# Exploring a nanobody interface on a bacterial toxin

The target is a bacterial toxin, possibly a single domain of a larger protein.

Toxin sequence: MYLAIKFSKSAFKHGITEADIRMAFDNVLYDERLDDSDGEEYINARFLLIGFDRNANLLEILYNIIDENTIKVFHAMKCRNIYLPRIKYKEN

The binder is a 121-residue nanobody (VHH).

Starting sequence: QVQLQESGGGVVGPGGSLRLACAFSGRILSDYAAAWFRQTPGEERDFVAAISSSGAYTSYGDFVEGRFTITRDNAKNTVNLQMNFLKPEDTADYYCAAAGYDDGGGQETYWGQGTQVTVSS

Co-folded model of the target and the binder:
Amino acid sequence: MYLAIKFSKSAFKHGITEADIRMAFDNVLYDERLDDSDGEEYINARFLLIGFDRNANLLEILYNIIDENTIKVFHAMKCRNIYLPRIKYKEN
Amino acid sequence: QVQLQESGGGVVGPGGSLRLACAFSGRILSDYAAAWFRQTPGEERDFVAAISSSGAYTSYGDFVEGRFTITRDNAKNTVNLQMNFLKPEDTADYYCAAAGYDDGGGQETYWGQGTQVTVSS
């Protein structure tokens, strides 16, 4: 199955290249739907991906699912500390 | 003076096993996510496996197909890669890496020097 990745202009504002983003999708460490699914529509759902690029930088990537074969990345940068609790903590 | 040092590489026959270790010094590894990559001459670097700082989340490259297991021992400041059912196509230099944060919130990344794994028929 082929995954099409589209990019908004905002995806590049922090200097992460398209190649780095595509690499992070090949080695996903953590992936989470951020929006509460209770009563929410699919078109606004945001997904967080945390993964390494080929230089072992840990990236945070936000994307929407457009259709079953297509996503749109709208945010990418070196992963900030604010997302570490999502991969450090275990729920009680 | 932060260093990662790989060990455990060597020559093994098809179907064999090797256990790679990555020793982290100069910093506390439990603050870092870690990964293994591999590379053969003339090819791009491949992702092998990653593990979150707590050990709760792991990821593997598709070619691993359940044959490798990444673990961490934070008390010993090590990350390990157990490699089973090795195939000739697993022949490569294996590198460990770690990513974490300094006190200013900037991400820092460290690499080992690599250890060679050769799977020969």

The site spans helices, strands and loops of the toxin, mixing hydrophobic residues such as Leu29, Phe52, Leu58 and Ile87 with charged ones such as Arg54, Lys88 and Glu91. Numbering runs sequentially along each chain, without an antibody numbering scheme.

Nothing here is tested at the bench: all structures and binding effects are model predictions. Each variant is built on, and compared with, the current lead, which at first is the starting sequence.

## 1. What do two acidic side chains do in CDR2?

In Y57D+S59E, the binder gives up Tyr57, which rests against toxin Tyr30 and Ile87, and Ser59, which hydrogen-bonds to the toxin's Val28 backbone.

Result: The variant is predicted to bind worse. Asp57 forms a salt bridge with toxin Lys90 and Glu59 touches toxin Asn27, but these apparently fail to repay the lost packing and hydrogen bond.

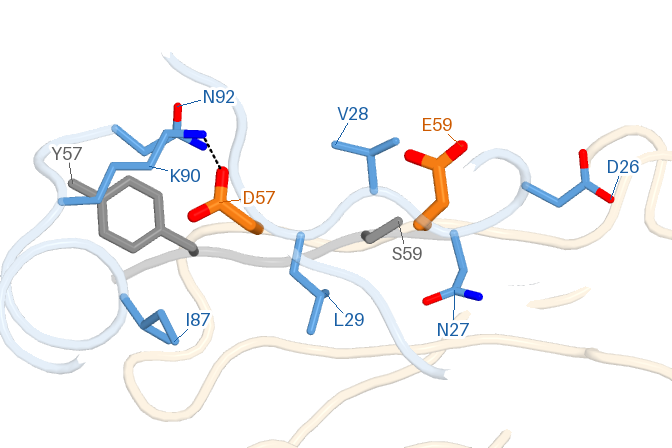
Y57D+S59E near toxin Asn27, Val28, Ile87 and Lys90, with old side chains in gray, new ones in orange and the toxin in blue. Each close-up shows one of several predicted models, with close polar atoms joined by dashes; some don't hold up in repeat predictions, and the text doesn't count them.

## 2. How do aromatics fare at positions 50 and 107?

A50F+Q107Y replaces binder Ala50, next to toxin Phe52, and CDR3's Gln107, which contacts toxin Leu58 and hydrogen-bonds to its backbone.

Result: By the model, this variant is far less likely to bind. It has no reliable placement on the toxin, so crowding by either ring is only a guess.

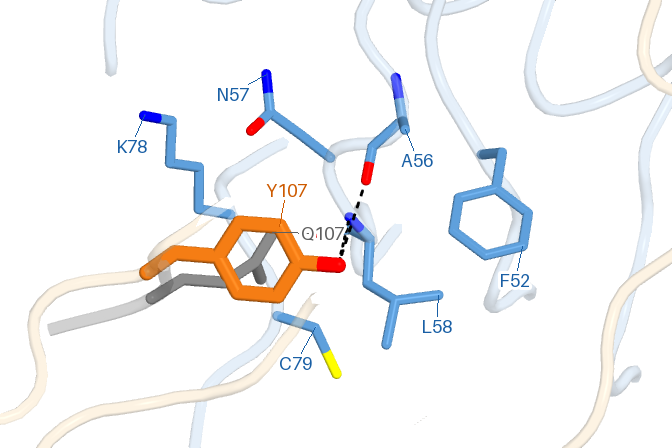
Q107Y with toxin Phe52, Leu58, Lys78 and Cys79.

## 3. What about tryptophan at 109?

T109W changes a CDR3 threonine that lies against toxin Ala56 and hydrogen-bonds to its backbone.

Result: Predicted affinity is much lower, and the docking is uncertain. Tryptophan probably cannot fit where the small threonine reaches the backbone.

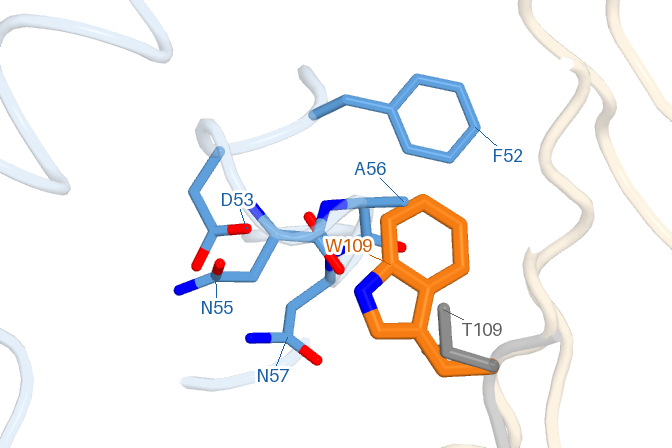
T109W laid onto the earlier design's pose, near toxin Asn55, Ala56 and Asn57.

## 4. And tryptophan at 53?

S53W replaces a CDR2 serine that only grazes toxin Lys88.

Result: The variant is predicted to bind more tightly and becomes the current lead. Trp53 reaches toxin Leu58, Leu84 and Ile87, plausibly covering a hydrophobic patch that serine leaves open. Binder Ser52 and Ser54 also gain hydrogen bonds to toxin Glu91.

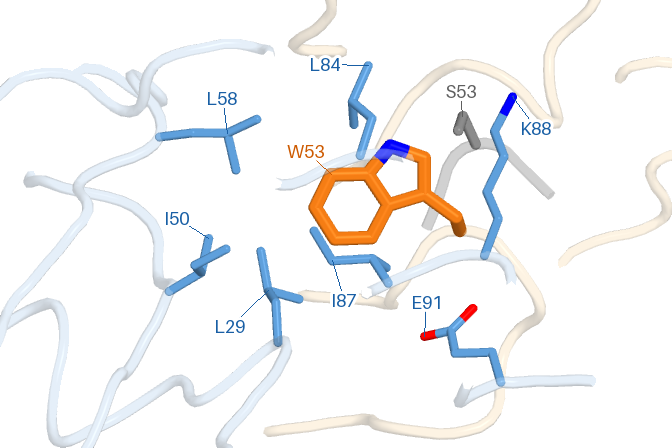
S53W with toxin Leu58, Leu84, Ile87 and Lys88.

## 5. What happens when two aromatic positions change?

W53F+Y101E shrinks the new tryptophan and replaces binder Tyr101, which lies along toxin Cys79, Arg80, Asn81 and Leu84 and hydrogen-bonds to the backbone there.

Result: It underperforms in silico. Phe53 keeps toxin Leu58 and Ile87 but loses Leu84, while Glu101 retains only Leu84. Losing tyrosine's broad contact is a likely cost, though either substitution could contribute.

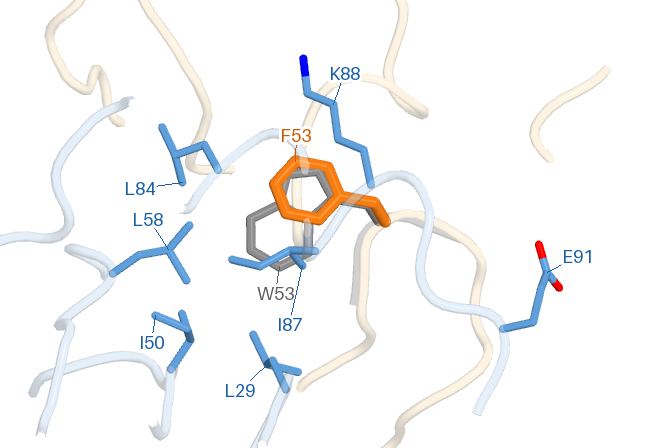
W53F with toxin Leu58, Leu84, Ile87 and Lys88.

## 6. What do aliphatic side chains do at 54 and 99?

S54L+A99V alters binder Ser54, hydrogen-bonded to toxin Glu91, and Ala99, which touches toxin Phe52 and Leu58.

Result: Predicted affinity is about the same, and the lead stands. Leu54 trades the hydrogen bonds for packing along toxin Tyr89, Lys90 and Glu91, while Val99 meets toxin Phe52 and Ala56. Gains and losses may cancel.

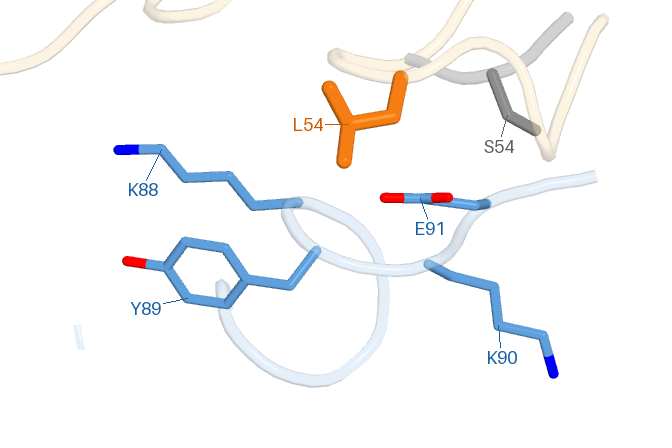
S54L with toxin Lys88, Tyr89, Lys90 and Glu91.

## 7. What if one alanine grows and another shrinks?

A33I+A50G changes two binder alanines that both touch toxin Phe52.

Result: The model predicts much weaker binding. Ile33 spreads across toxin Leu29, Phe52 and Leu58, whereas Gly50 loses Phe52. Isoleucine may be too large, or glycine may leave a gap and loosen its strand.

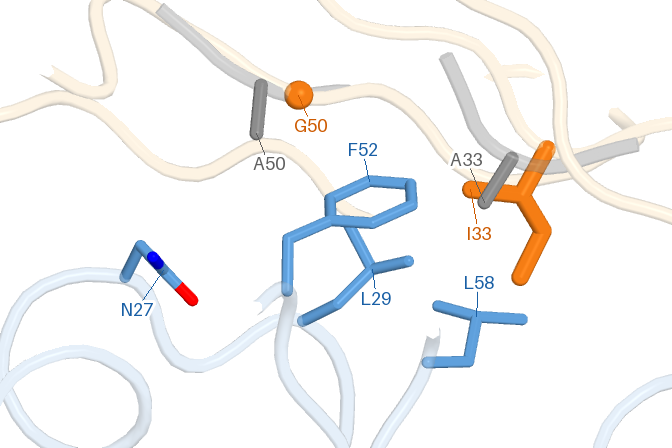
A33I+A50G with toxin Leu29, Phe52 and Leu58.

## 8. Does position 28 matter?

I28T replaces a CDR1 isoleucine with no consistent toxin contact.

Result: Predicted binding is essentially unchanged. Thr28 also stays clear of the toxin, which likely explains the indifference, and the substitution is not kept.

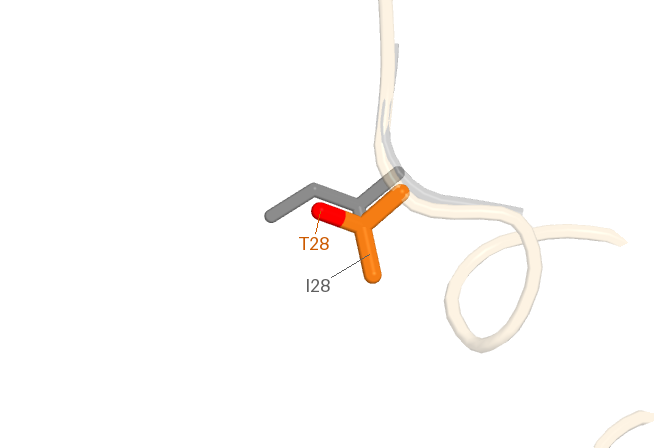
I28T, with no toxin residue close enough to draw.

## 9. How does tyrosine fare at 99?

A99Y puts a ring where the binder's alanine meets toxin Phe52 and Leu58.

Result: The variant is predicted to bind far worse, with no dependable bound structure. A position that already reaches the toxin with one methyl group probably lacks room for tyrosine.

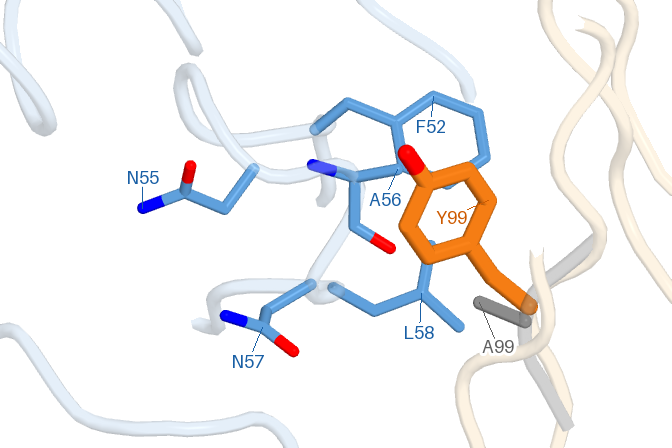
A99Y laid onto the earlier design's pose, near toxin Phe52, Ala56 and Leu58.

## 10. What follows from swapping two CDR2 serines?

S52F+S59G replaces binder Ser52, which touches toxin Leu29 and hydrogen-bonds to Glu91, and Ser59, now resting against toxin Asn27.

Result: It is less likely to bind, by the model. The new phenylalanine contacts toxin Leu29, Tyr30, Ile50, Leu58 and Ile87, but binder positions 52 and 54 both lose Glu91, and Gly59 makes little contact. The added packing seems not to cover those losses.

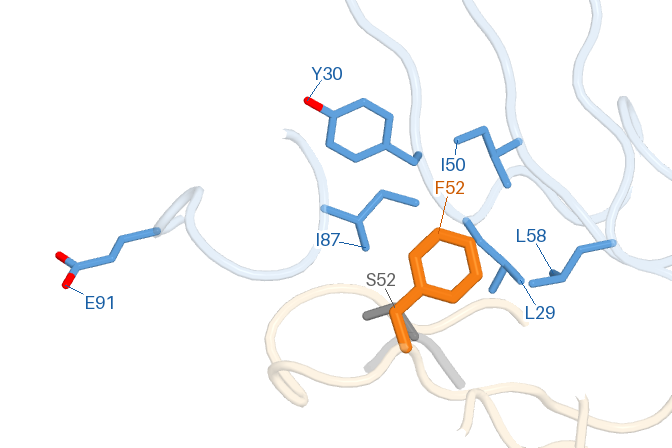
S52F with toxin Leu29, Tyr30, Ile87 and Glu91.

## 11. What about isoleucine at 99?

A99I returns to the binder alanine beside toxin Phe52 and Leu58.

Result: Predicted affinity drops sharply. Ile99 keeps both contacts and adds toxin Ala56, yet binder Ala33 loses toxin Phe52. The valine variant loses that contact too without a net penalty, so the contacts alone don't explain this. Space may simply run out beyond valine.

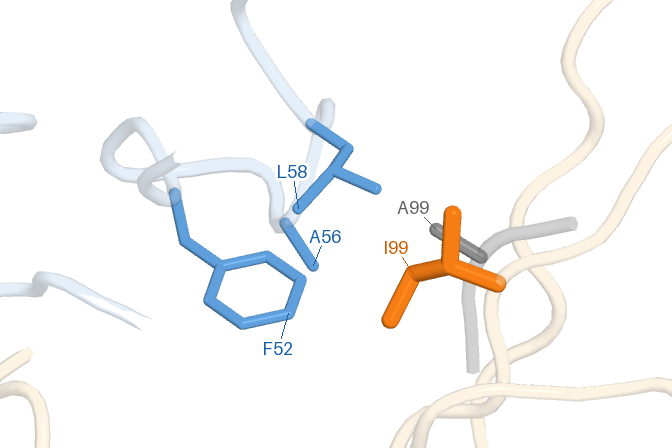
A99I with toxin Phe52, Ala56 and Leu58.

## 12. What does methionine do at 33 and 107?

A33M+Q107M replaces binder Ala33, against toxin Phe52, and Gln107, which in the current lead hydrogen-bonds to the backbone of toxin Leu58 and Cys79.

Result: The pair underperforms badly in silico. Met107 stays in contact but forms neither hydrogen bond. Met33 reaches toxin Leu29, Phe52 and Leu58, while binder Trp53 loses Leu58. Lost polar anchoring and crowding are both plausible causes.

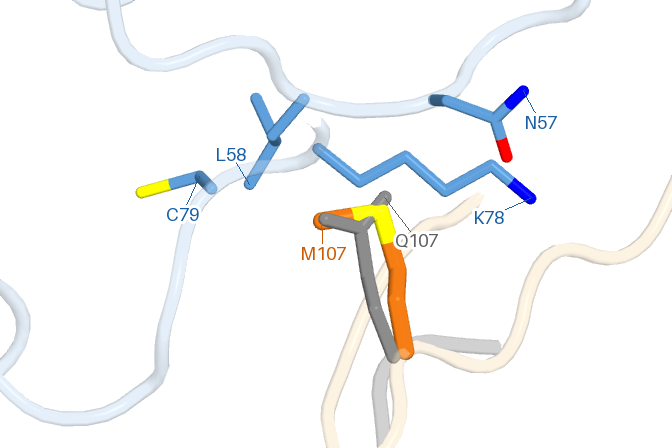
Q107M with toxin Asn57, Leu58, Lys78 and Cys79.

## 13. How do glycine and lysine fare in CDR2?

S52G+S59K again replaces binder Ser52, by toxin Leu29 and Glu91, and Ser59, by toxin Asn27.

Result: Binding is predicted to be weaker. Neither new residue makes more than glancing contact, and glycine has no hydroxyl to offer toxin Glu91, a possible part of the cost.

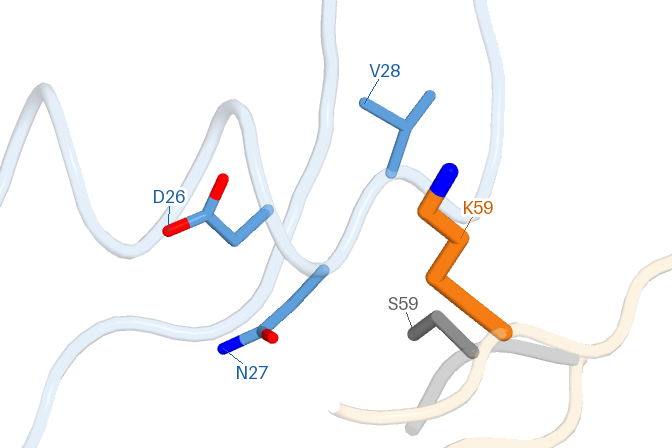
S59K with toxin Asp26, Asn27 and Val28.

## 14. What does lysine at 52 do alone?

S52K replaces only the binder serine that touches toxin Leu29 and hydrogen-bonds to Glu91.

Result: Predicted affinity is lower. Lys52 hydrogen-bonds to the backbone of toxin Ile87 and Lys90 without forming a salt bridge to Glu91. Binder Ser54 loses some of its hold on Glu91, and binder Tyr57 leaves toxin Tyr30. With the phenylalanine and glycine variants, this suggests that a small hydroxyl side chain suits the spot.

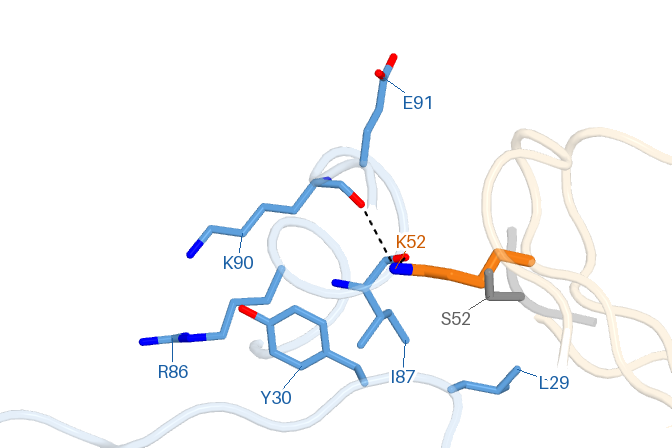
S52K with toxin Leu29, Ile87, Lys90 and Glu91.

## 15. Does the length of an acidic side chain matter?

D31E lengthens binder Asp31, which forms a salt bridge with toxin Lys88.

Result: The model sees little difference, so aspartate stays. Glu31 makes the same salt bridge, presumably because the flexible lysine accommodates either length.

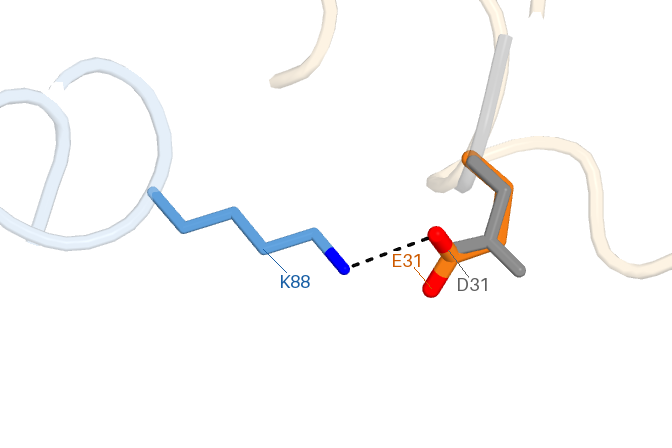
D31E with toxin Lys88.

## 16. How does valine at 33 combine with leucine at 54?

A33V+S54L replaces binder Ala33, on toxin Phe52, and Ser54, hydrogen-bonded to toxin Glu91.

Result: This variant outperforms in silico and becomes the current lead. Val33 contacts toxin Leu29, Phe52 and Leu58, while Leu54 keeps a backbone hydrogen bond to toxin Glu91. Isoleucine and methionine at 33 reach the same residues, so valine may offer that packing with less crowding. Each comes with a different partner substitution, however, and the credit cannot be assigned.

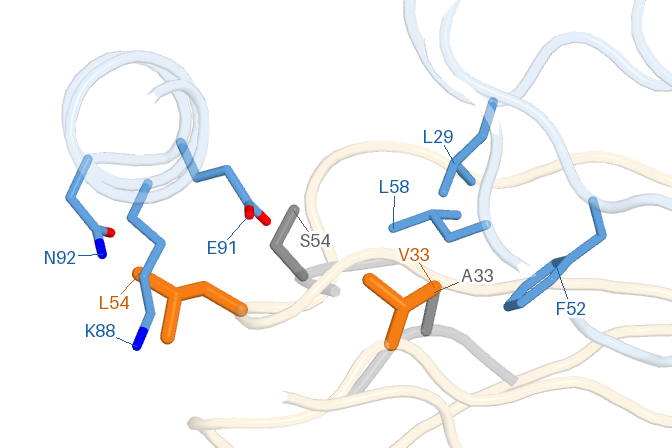
A33V+S54L with toxin Leu29, Phe52, Leu58 and Glu91.

## 17. What do methionine at 34 and glutamine at 53 bring?

A34M+W53Q changes binder Ala34, only marginally in contact with toxin Phe52, and Trp53, now lying against toxin Leu58, Leu84, Ile87 and Lys88.

Result: The variant is predicted to bind better and takes over as the current lead. Gln53 hydrogen-bonds to the toxin's Leu84 backbone and touches Lys88. Binder Ser52 switches from toxin Glu91 to the Ile87 backbone, and binder Asp31 loses its salt bridge. CDR2 may be settling into a better fit. Met34 hardly meets the toxin, but could act through the nanobody's own packing.

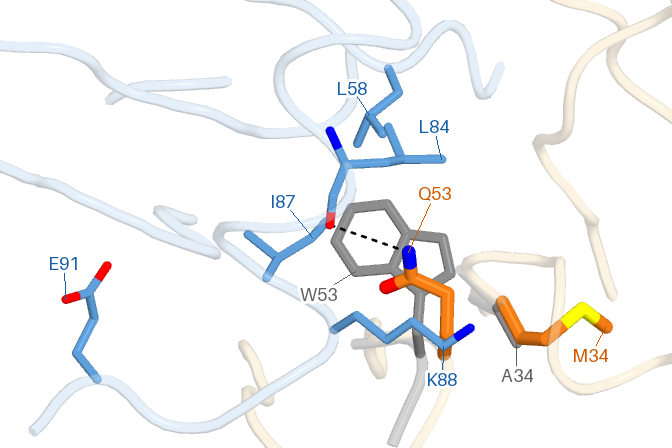
W53Q+A34M with toxin Leu58, Leu84, Ile87 and Lys88.

## 18. What does arginine do at 57?

Y57R replaces the binder tyrosine lying against toxin Leu29, Tyr30 and Ile87.

Result: Predicted affinity holds roughly level, and tyrosine stays. Arg57 preserves that packing and adds a salt bridge to toxin Glu91, but binder Gln53 loses its hydrogen bond, perhaps offsetting the gain.

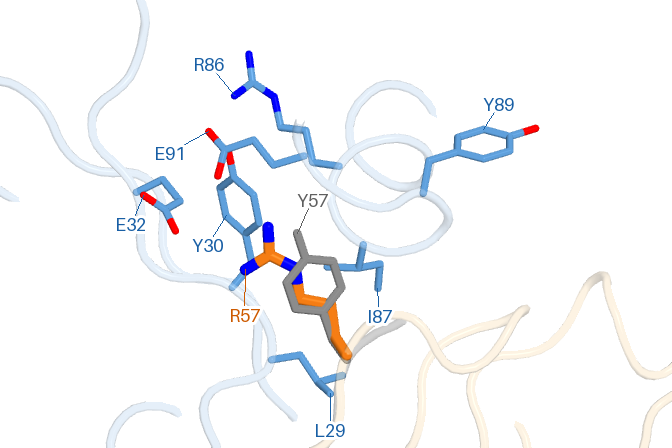
Y57R with toxin Leu29, Tyr30, Ile87 and Glu91.

## The resulting design

The best design is variant 17, carrying A33V+A34M+S53Q+S54L relative to the start. It is predicted to bind far better than the starting nanobody, with a confidently modelled interface.

Final sequence: QVQLQESGGGVVGPGGSLRLACAFSGRILSDYVMAWFRQTPGEERDFVAAISQLGAYTSYGDFVEGRFTITRDNAKNTVNLQMNFLKPEDTADYYCAAAGYDDGGGQETYWGQGTQVTVSS

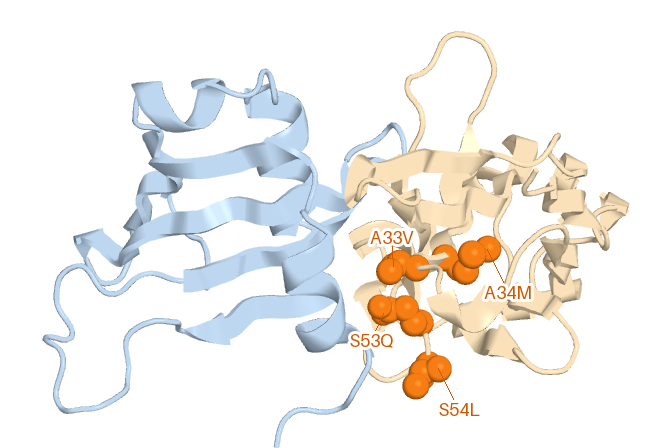
The final complex, with the toxin in pale blue, the binder in pale orange and side chains that differ from the start as orange spheres.

## What this toxin wants from a binder

The predictions favor compact side chains around toxin Phe52: binder Val33, Ala35, Ala50 and Ala99, flanked by framework Phe37 and Phe47. In the final model, the framework also meets toxin Arg54 and Asn55 through Glu44, Arg45 and Trp111, although no variant probes these positions.

Around that center, they favor side chains that hydrogen-bond to the toxin's backbone. CDR3 uses Tyr101, Gln107 and Thr109 to reach toxin Cys79, Leu58 and Ala56. CDR2 uses Ser52, Gln53 and Ser59 to reach toxin Ile87, Leu84 and the Asn27–Val28 segment.

Position 53 appears to need more reach than serine, whether from tryptophan or, alongside Met34, glutamine. Leu54 lies along toxin Lys88 and Tyr89, and position 57 accepts tyrosine or arginine, both long enough to cover toxin Leu29, Tyr30 and Ile87.

The predictions argue against isoleucine or tyrosine at binder position 99, tryptophan at 109 and lysine at 52. With less certainty, since the substitutions come in pairs, they also discourage exceeding valine at 33 or replacing Ala50, Ser59, Tyr101 or Gln107. Extra salt bridges bring no clear predicted gain here, so the model favors keeping a close fit and the backbone hydrogen bonds.